# Side-chain replacements in a minibinder against a Streptomyces PNKP phosphatase domain protein

The target is a polynucleotide kinase PNKP phosphatase domain-containing protein from Streptomyces, possibly a single domain of it.

Target sequence: MNDQPPVEPYVADPSLPSAVMCDIDGTLALRGDRGPYDFTRCDEDLLNVSVRQALHSFRRADDDVIVLLSGRGEEHREKTEEWLRRHEVPYDELWMRAAGDGRRDDVVKAELFDRHVRHRFAVRVSLDDRDRVVAVWRRMGLPTWQVNYGDF

Starting minibinder: MEKELLPSTDIVYLFRLKDEDGQEFIALAYTKKKYLDVFDAITGEDIDFEADFTGDDENLKMTRKN

Folding the sequences together gives this model.
Amino acid sequence: MNDQPPVEPYVADPSLPSAVMCDIDGTLALRGDRGPYDFTRCDEDLLNVSVRQALHSFRRADDDVIVLLSGRGEEHREKTEEWLRRHEVPYDELWMRAAGDGRRDDVVKAELFDRHVRHRFAVRVSLDDRDRVVAVWRRMGLPTWQVNYGDF
Amino acid sequence: MEKELLPSTDIVYLFRLKDEDGQEFIALAYTKKKYLDVFDAITGEDIDFEADFTGDDENLKMTRKN
């Protein structure tokens, strides 16, 4: 039960640019019949329209920087970026799991946050679907919307 | 119009709306800025609504503009 990685508390610095974080798998991209780790077909995923529209709204309202954090390996970057372009997903940065990194999603995303986001942006909210990752964001003090089939 | 407040932040309130015909909408209300975005929950089409921001932020009155 209590096997969560330790996390450093986060308090947004209002002098930094405002940002929203968003996950891809299970949040923006909905897999069909592919396995949850079969990323060779990730270009075939369906769009979660509600999440994309929420990202557009954040941009329209506050010009938020949109940072995508993904547990997909870097070897799938090209297909992922092509999918994002095709579905008109607004984003400024995409940070992904290093190729060959087999660690749990919550560990990888916490590291990506610490390395690329924590000191650069005032993050307003994170959108994610996975319980383990949502728990990490919430334990550090980051407001988080847990998404499920267009539900927030 | 049925209205459900969804988990929200102190910057933006999130609502699910449902009309008499069963059409569902997502509303993002930026109450500090008095700005409202509404879209069809399935198609993503932007829908023209207005809100009365003078009342309770958690029970925001929203009306579809035809």

All structures and binding outcomes here are computed predictions, not measurements.

## Round 1: T9A

Which way does T9A move binding to the target? Sharply downward, by prediction, so the starting design remains the baseline.

The binder's Thr9 sits in a loop and rests against the target's Val125 and Trp145. With alanine there, the binder cannot be placed reliably on the target. Threonine's branched side chain probably fills space beside these nonpolar residues that a lone methyl group leaves empty.

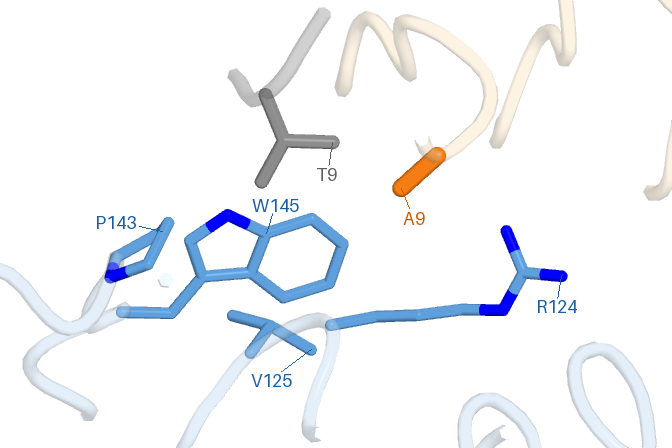
T9A laid onto the baseline pose near target Val125 and Trp145, with the old side chain gray, the new one orange and target residues blue. Here and below, any dashes link polar atoms that lie close in one sampled model; some don't hold up in repeat predictions, and the text doesn't count them.

## Round 2: Y30R

Does Y30R make the binder stickier? No, it is predicted to be far less sticky, and Tyr30 stays.

From the binder's third strand, Tyr30 lies against the target's Phe58 and Ala61, and hydrogen bonds to Ser57 and to the backbone of Ser57 and Phe58. The arginine variant has no convincing bound arrangement. A flexible, charged chain seems a poor substitute for a flat ring tipped with a hydroxyl.

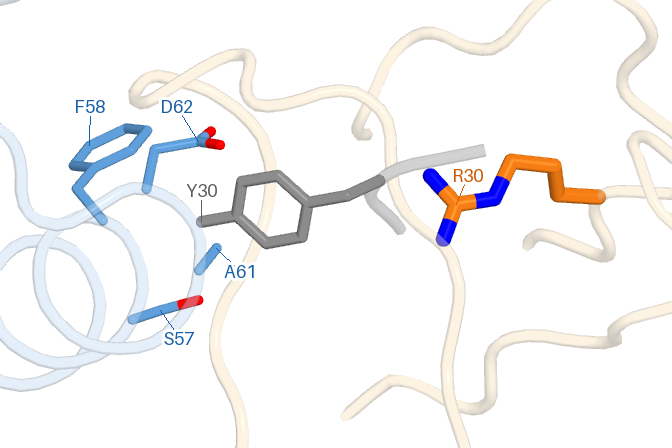
Y30R laid onto the baseline pose beside target Ser57, Phe58, Ala61 and Asp62.

## Round 3: S8H

Would S8H be preferred over the baseline for engaging the target? No, the baseline is expected to bind better and is retained.

Ser8, on the binder's first strand, only grazes the target's Trp145, as does histidine. The losses appear elsewhere: binder Leu14 leaves target Phe152, and binder Arg16 loses its salt bridge to target Asp151. The bulkier ring may shift how the binder sits while adding nothing locally.

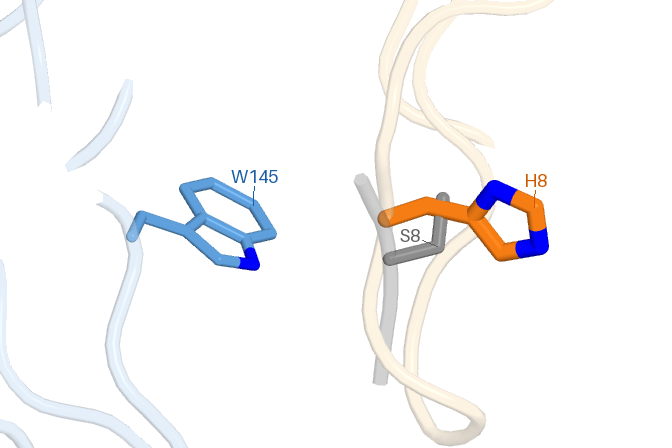
S8H next to target Trp145.

## Round 4: L14W

Would you keep L14W or drop it? Drop it, since predicted binding suffers badly.

Leu14, on the binder's second strand, nestles against the target's Trp145 and Phe152. Tryptophan might seem a natural partner for these rings, yet the variant's position on the target becomes uncertain. The space that suits leucine is probably too tight for a rigid indole.

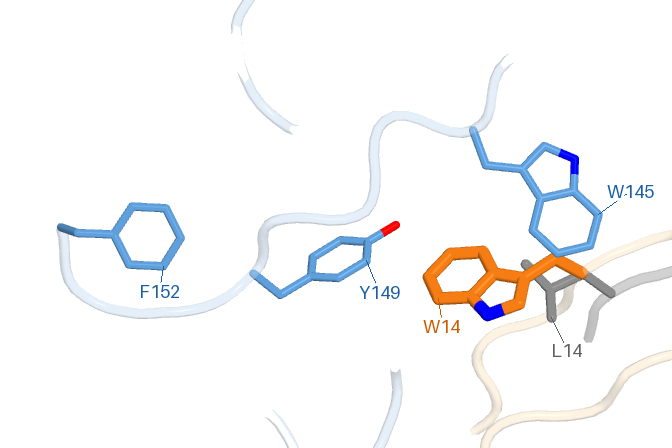
L14W among target Trp145, Tyr149 and Phe152.

## Round 5: Y30F

Does Y30F make this a weaker binder? Yes, much weaker in the prediction, so the baseline holds.

Phenylalanine preserves the ring of binder Tyr30 but lacks the hydroxyl that lets the side chain hydrogen bond to target Ser57 and Phe58. No dependable complex emerges. Because only the hydroxyl is removed, the result suggests that this position needs polar anchoring along with its packing.

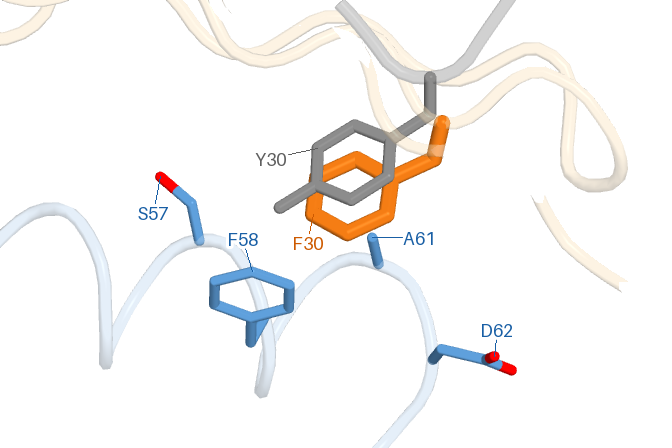
Y30F beside target Ser57, Phe58, Ala61 and Asp62.

## Round 6: D37E

In which direction does D37E shift binding? Modelled binding deteriorates, and Asp37 stays.

On the binder's fourth strand, Asp37 touches and hydrogen bonds to target Ser57 and forms a salt bridge with target Arg60. Glutamate does the same, but binder Thr9 loses target Trp145, binder Tyr35 loses Arg60, and binder Tyr30 gives up its bond to the target's Phe58 backbone. Accommodating the extra methylene apparently disturbs the wider fit.

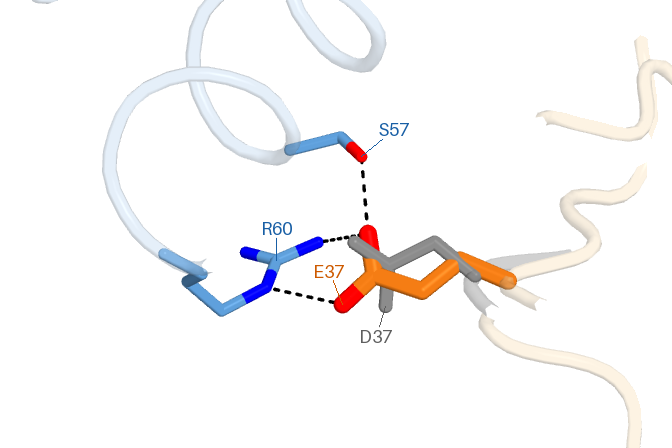
D37E with target Ser57 and Arg60.

## Round 7: K33R

Is the binder stickier with K33R? No, it is computed to be much less sticky, and the replacement is discarded.

Lys33 reaches from a binder loop to hydrogen bond with the backbone of target Ala61 and pair with target Asp62. Arginine keeps the charge, yet the variant finds no trustworthy placement. Its broad guanidinium group may not fit where lysine's compact amine does.

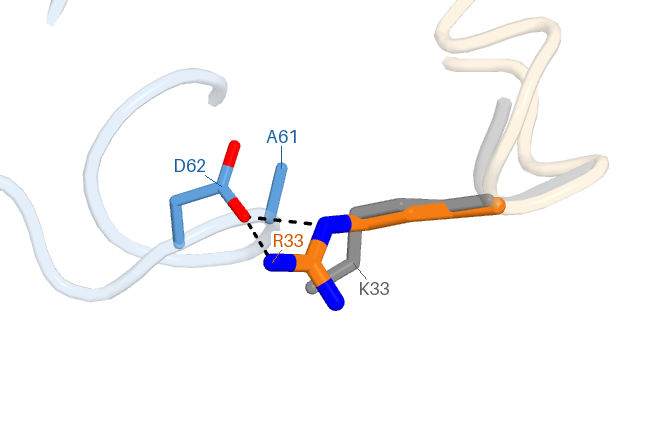
K33R near target Ala61 and Asp62.

## Round 8: F39N

Would you choose F39N over the baseline? No, the baseline is predicted to bind far better and carries on.

Phe39, on the binder's fourth strand, covers Ser50 and Gln53 of a target helix. With asparagine, the binding geometry is unresolved. Even polar residues offer surface for a ring to lie on, and a small amide likely covers too little of it.

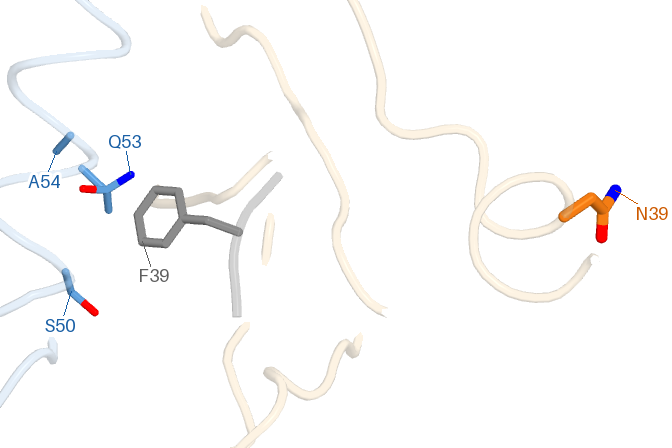
F39N laid onto the baseline pose by target Ser50, Gln53 and Ala54.

## Round 9: I11D

Should I11D be kept or dropped? Keep it: predicted binding improves, and this variant becomes the baseline.

Ile11, in a binder loop, leans on the target's Arg124, whereas aspartate only brushes it. Meanwhile binder Val12 gains contact with target Phe58, and binder Tyr35 loses contact with target Arg60. A negative charge plausibly suits the neighborhood of Arg124, although no salt bridge is evident at this stage, and the new Val12 packing may also contribute.

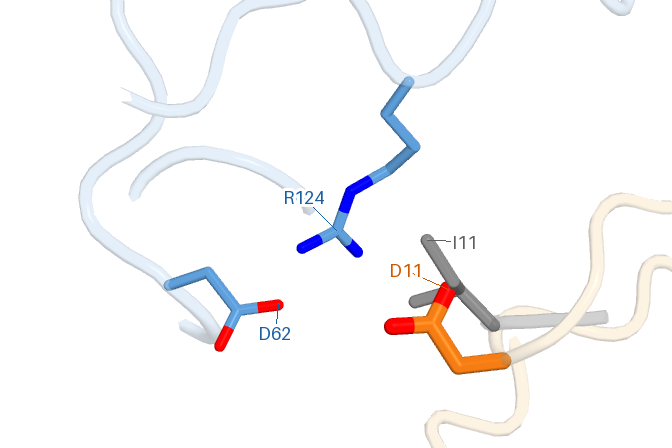
I11D with target Asp62 and Arg124.

## Round 10: P7N

Does P7N weaken the binder? No, it is predicted to bind much more strongly, so Asn7 joins Asp11 in the baseline.

On the binder's first strand, Pro7 makes a backbone hydrogen bond to target Trp145. Asparagine instead lies against Trp145, and the backbone of binder Ser8 now supplies a hydrogen bond to that residue. Binder Leu28 also gains contact with target Ser57. Removing proline's constraining ring may let the strand settle more closely along the target.

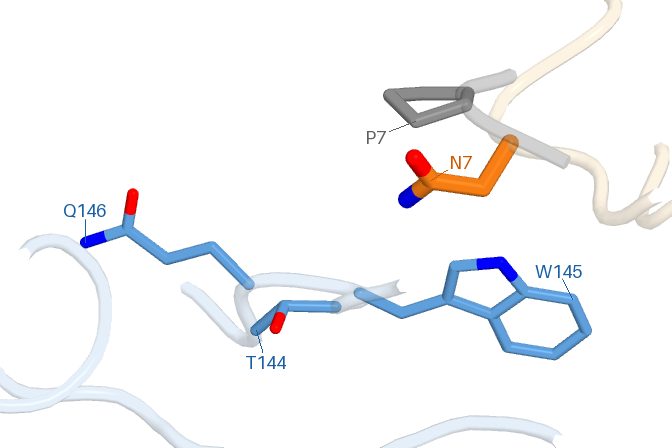
P7N alongside target Thr144, Trp145 and Gln146.

## Round 11: N7H

Does N7H send binding up or down? Neither, as computed binding is about the same, and Asn7 remains.

Like the binder's Asn7, histidine rests on target Trp145. It also reaches target Gln146 and hydrogen bonds to its backbone, but binder Leu28 loses the contact it has with Trp145 in the baseline. The gains and the loss may roughly cancel.

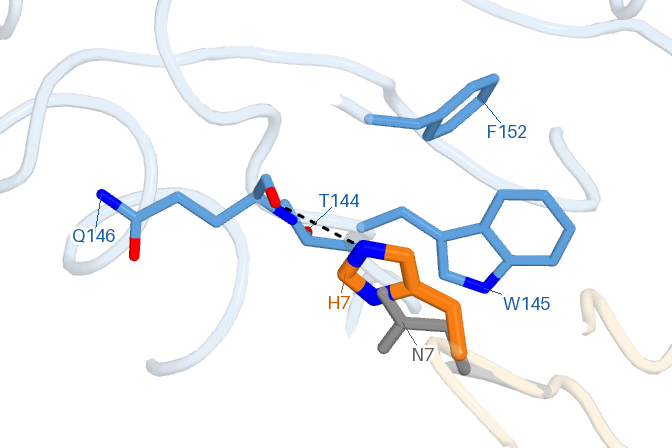
N7H near target Thr144, Trp145, Gln146 and Phe152.

## Round 12: Y35F

Does Y35F help the binder stick? No, it is expected to be far less sticky, so Tyr35 is retained.

In the baseline, Tyr35 on the binder's fourth strand sits against target Ala61. Without its hydroxyl, no credible bound position is found. The contacts do not explain this, since that hydroxyl shows no hydrogen bond to the target.

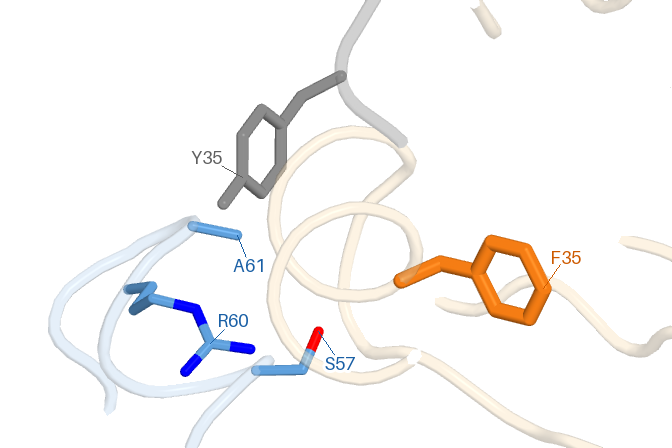
Y35F laid onto the baseline pose beside target Ser57, Arg60 and Ala61.

## Round 13: S8T

Is S8T preferable to the baseline? No, neither is predicted to bind appreciably better, and Ser8 stays.

Both residues hydrogen bond to target Trp145 through the binder's backbone, which may be why an added methyl is tolerated. Around target Arg124, contacts are traded: binder Thr9 gains a hydrogen bond to its backbone, while the salt bridge from binder Asp11 and the packing from binder Val12, present in the current baseline, disappear.

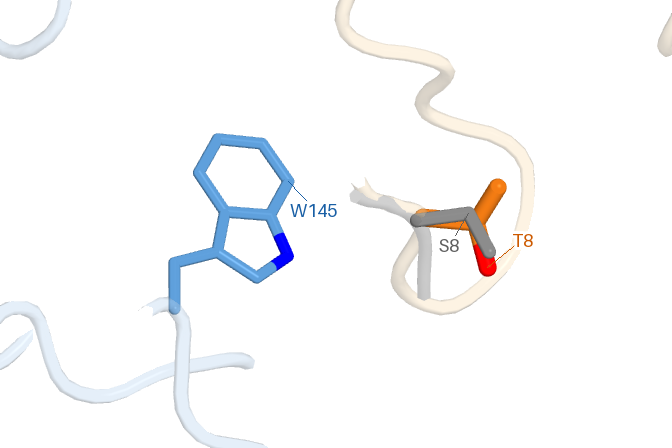
S8T next to target Trp145.

## Round 14: Y30S

Would you hold on to Y30S or let it go? Let it go, because modelled binding suffers greatly.

Serine makes no consistent target contact where binder Tyr30 engages Ser57, Phe58 and Ala61. Binder Thr9 also loses target Val125, and binder Asp11 and Val12 lose target Arg124. New contacts, from Thr9 to the Arg124 backbone and from binder Tyr35 to target Arg60, do not compensate. The hydroxyl probably needs the ring to carry it within reach.

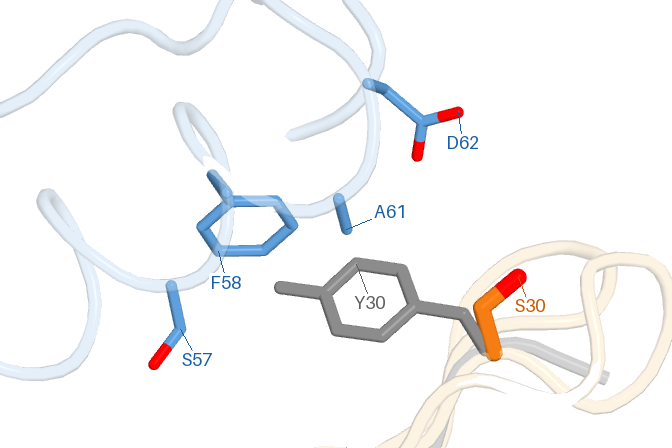
Y30S with target Ser57, Phe58, Ala61 and Asp62.

## Round 15: I26L

Is the binder weaker with I26L? No, predicted binding is essentially unchanged, and the baseline keeps Ile26.

On the binder's third strand, Ile26 meets target Phe152. Leucine preserves that contact and also touches target Ser50, to no evident benefit. Either branching pattern seems to give the aromatic ring enough nonpolar surface.

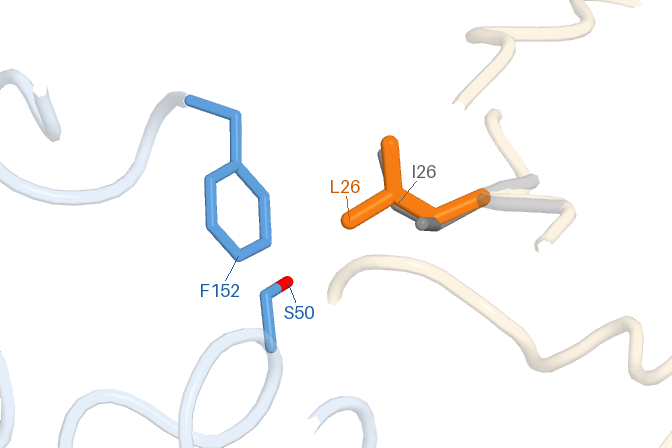
I26L with target Ser50 and Phe152.

## Round 16: R16K

Which way does binding go with R16K? The prediction shows no clear movement, so Arg16 stays.

From the binder's second strand, arginine and lysine each form a salt bridge with target Asp151. Positive charge appears to matter more than shape here, in contrast to binder position 33.

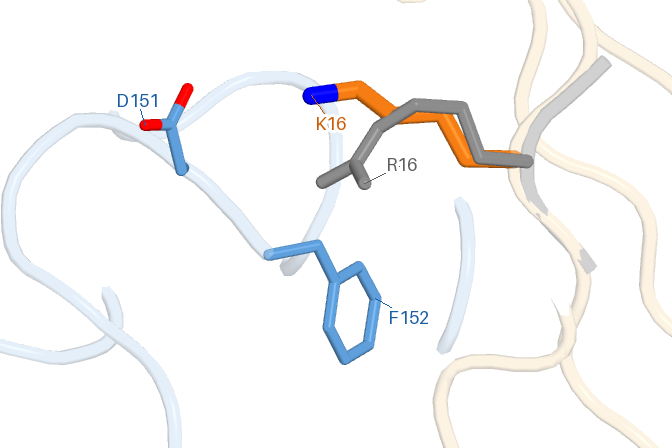
R16K near target Asp151 and Phe152.

## The resulting design and what the target wants

The best design overall is I11D/P7N, predicted to bind far better than the start.

Final sequence: MEKELLNSTDDVYLFRLKDEDGQEFIALAYTKKKYLDVFDAITGEDIDFEADFTGDDENLKMTRKN

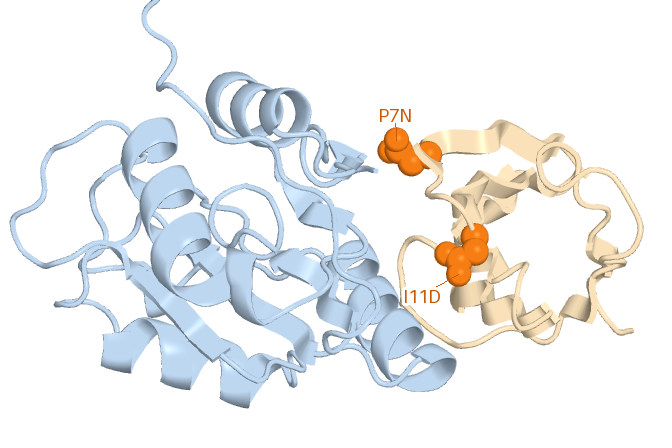
The whole final complex, with the target pale blue, the binder pale orange and the I11D/P7N side chains as orange spheres.

Along the target helix from Ser50 to Asp62, the predictions favor exact side chains on the binder. Tyr30 appears to need both ring and hydroxyl, and tyrosine is also preferred at 35. Lysine at 33 faces target Asp62, a short acid at 37 meets target Ser57 and Arg60, and an aromatic ring at 39 covers target Ser50 and Gln53. Binder Leu28, Ala41, Gly44 and Asp46 also contact this helix but are untested.

Around target Trp145 and Phe152, the predictions favor a binder with asparagine or histidine over proline at 7, serine or threonine at 8, threonine at 9, leucine at 14, and isoleucine or leucine at 26. They also favor complementary charges, with aspartate at 11 near target Arg124 and either arginine or lysine at 16 opposite target Asp151.

They argue against bulky rings at binder positions 8 and 14, and against smaller side chains at 9, 30 and 39. Chemical similarity is no guarantee of safety either, as Y30F, K33R, Y35F and D37E all lower predicted binding.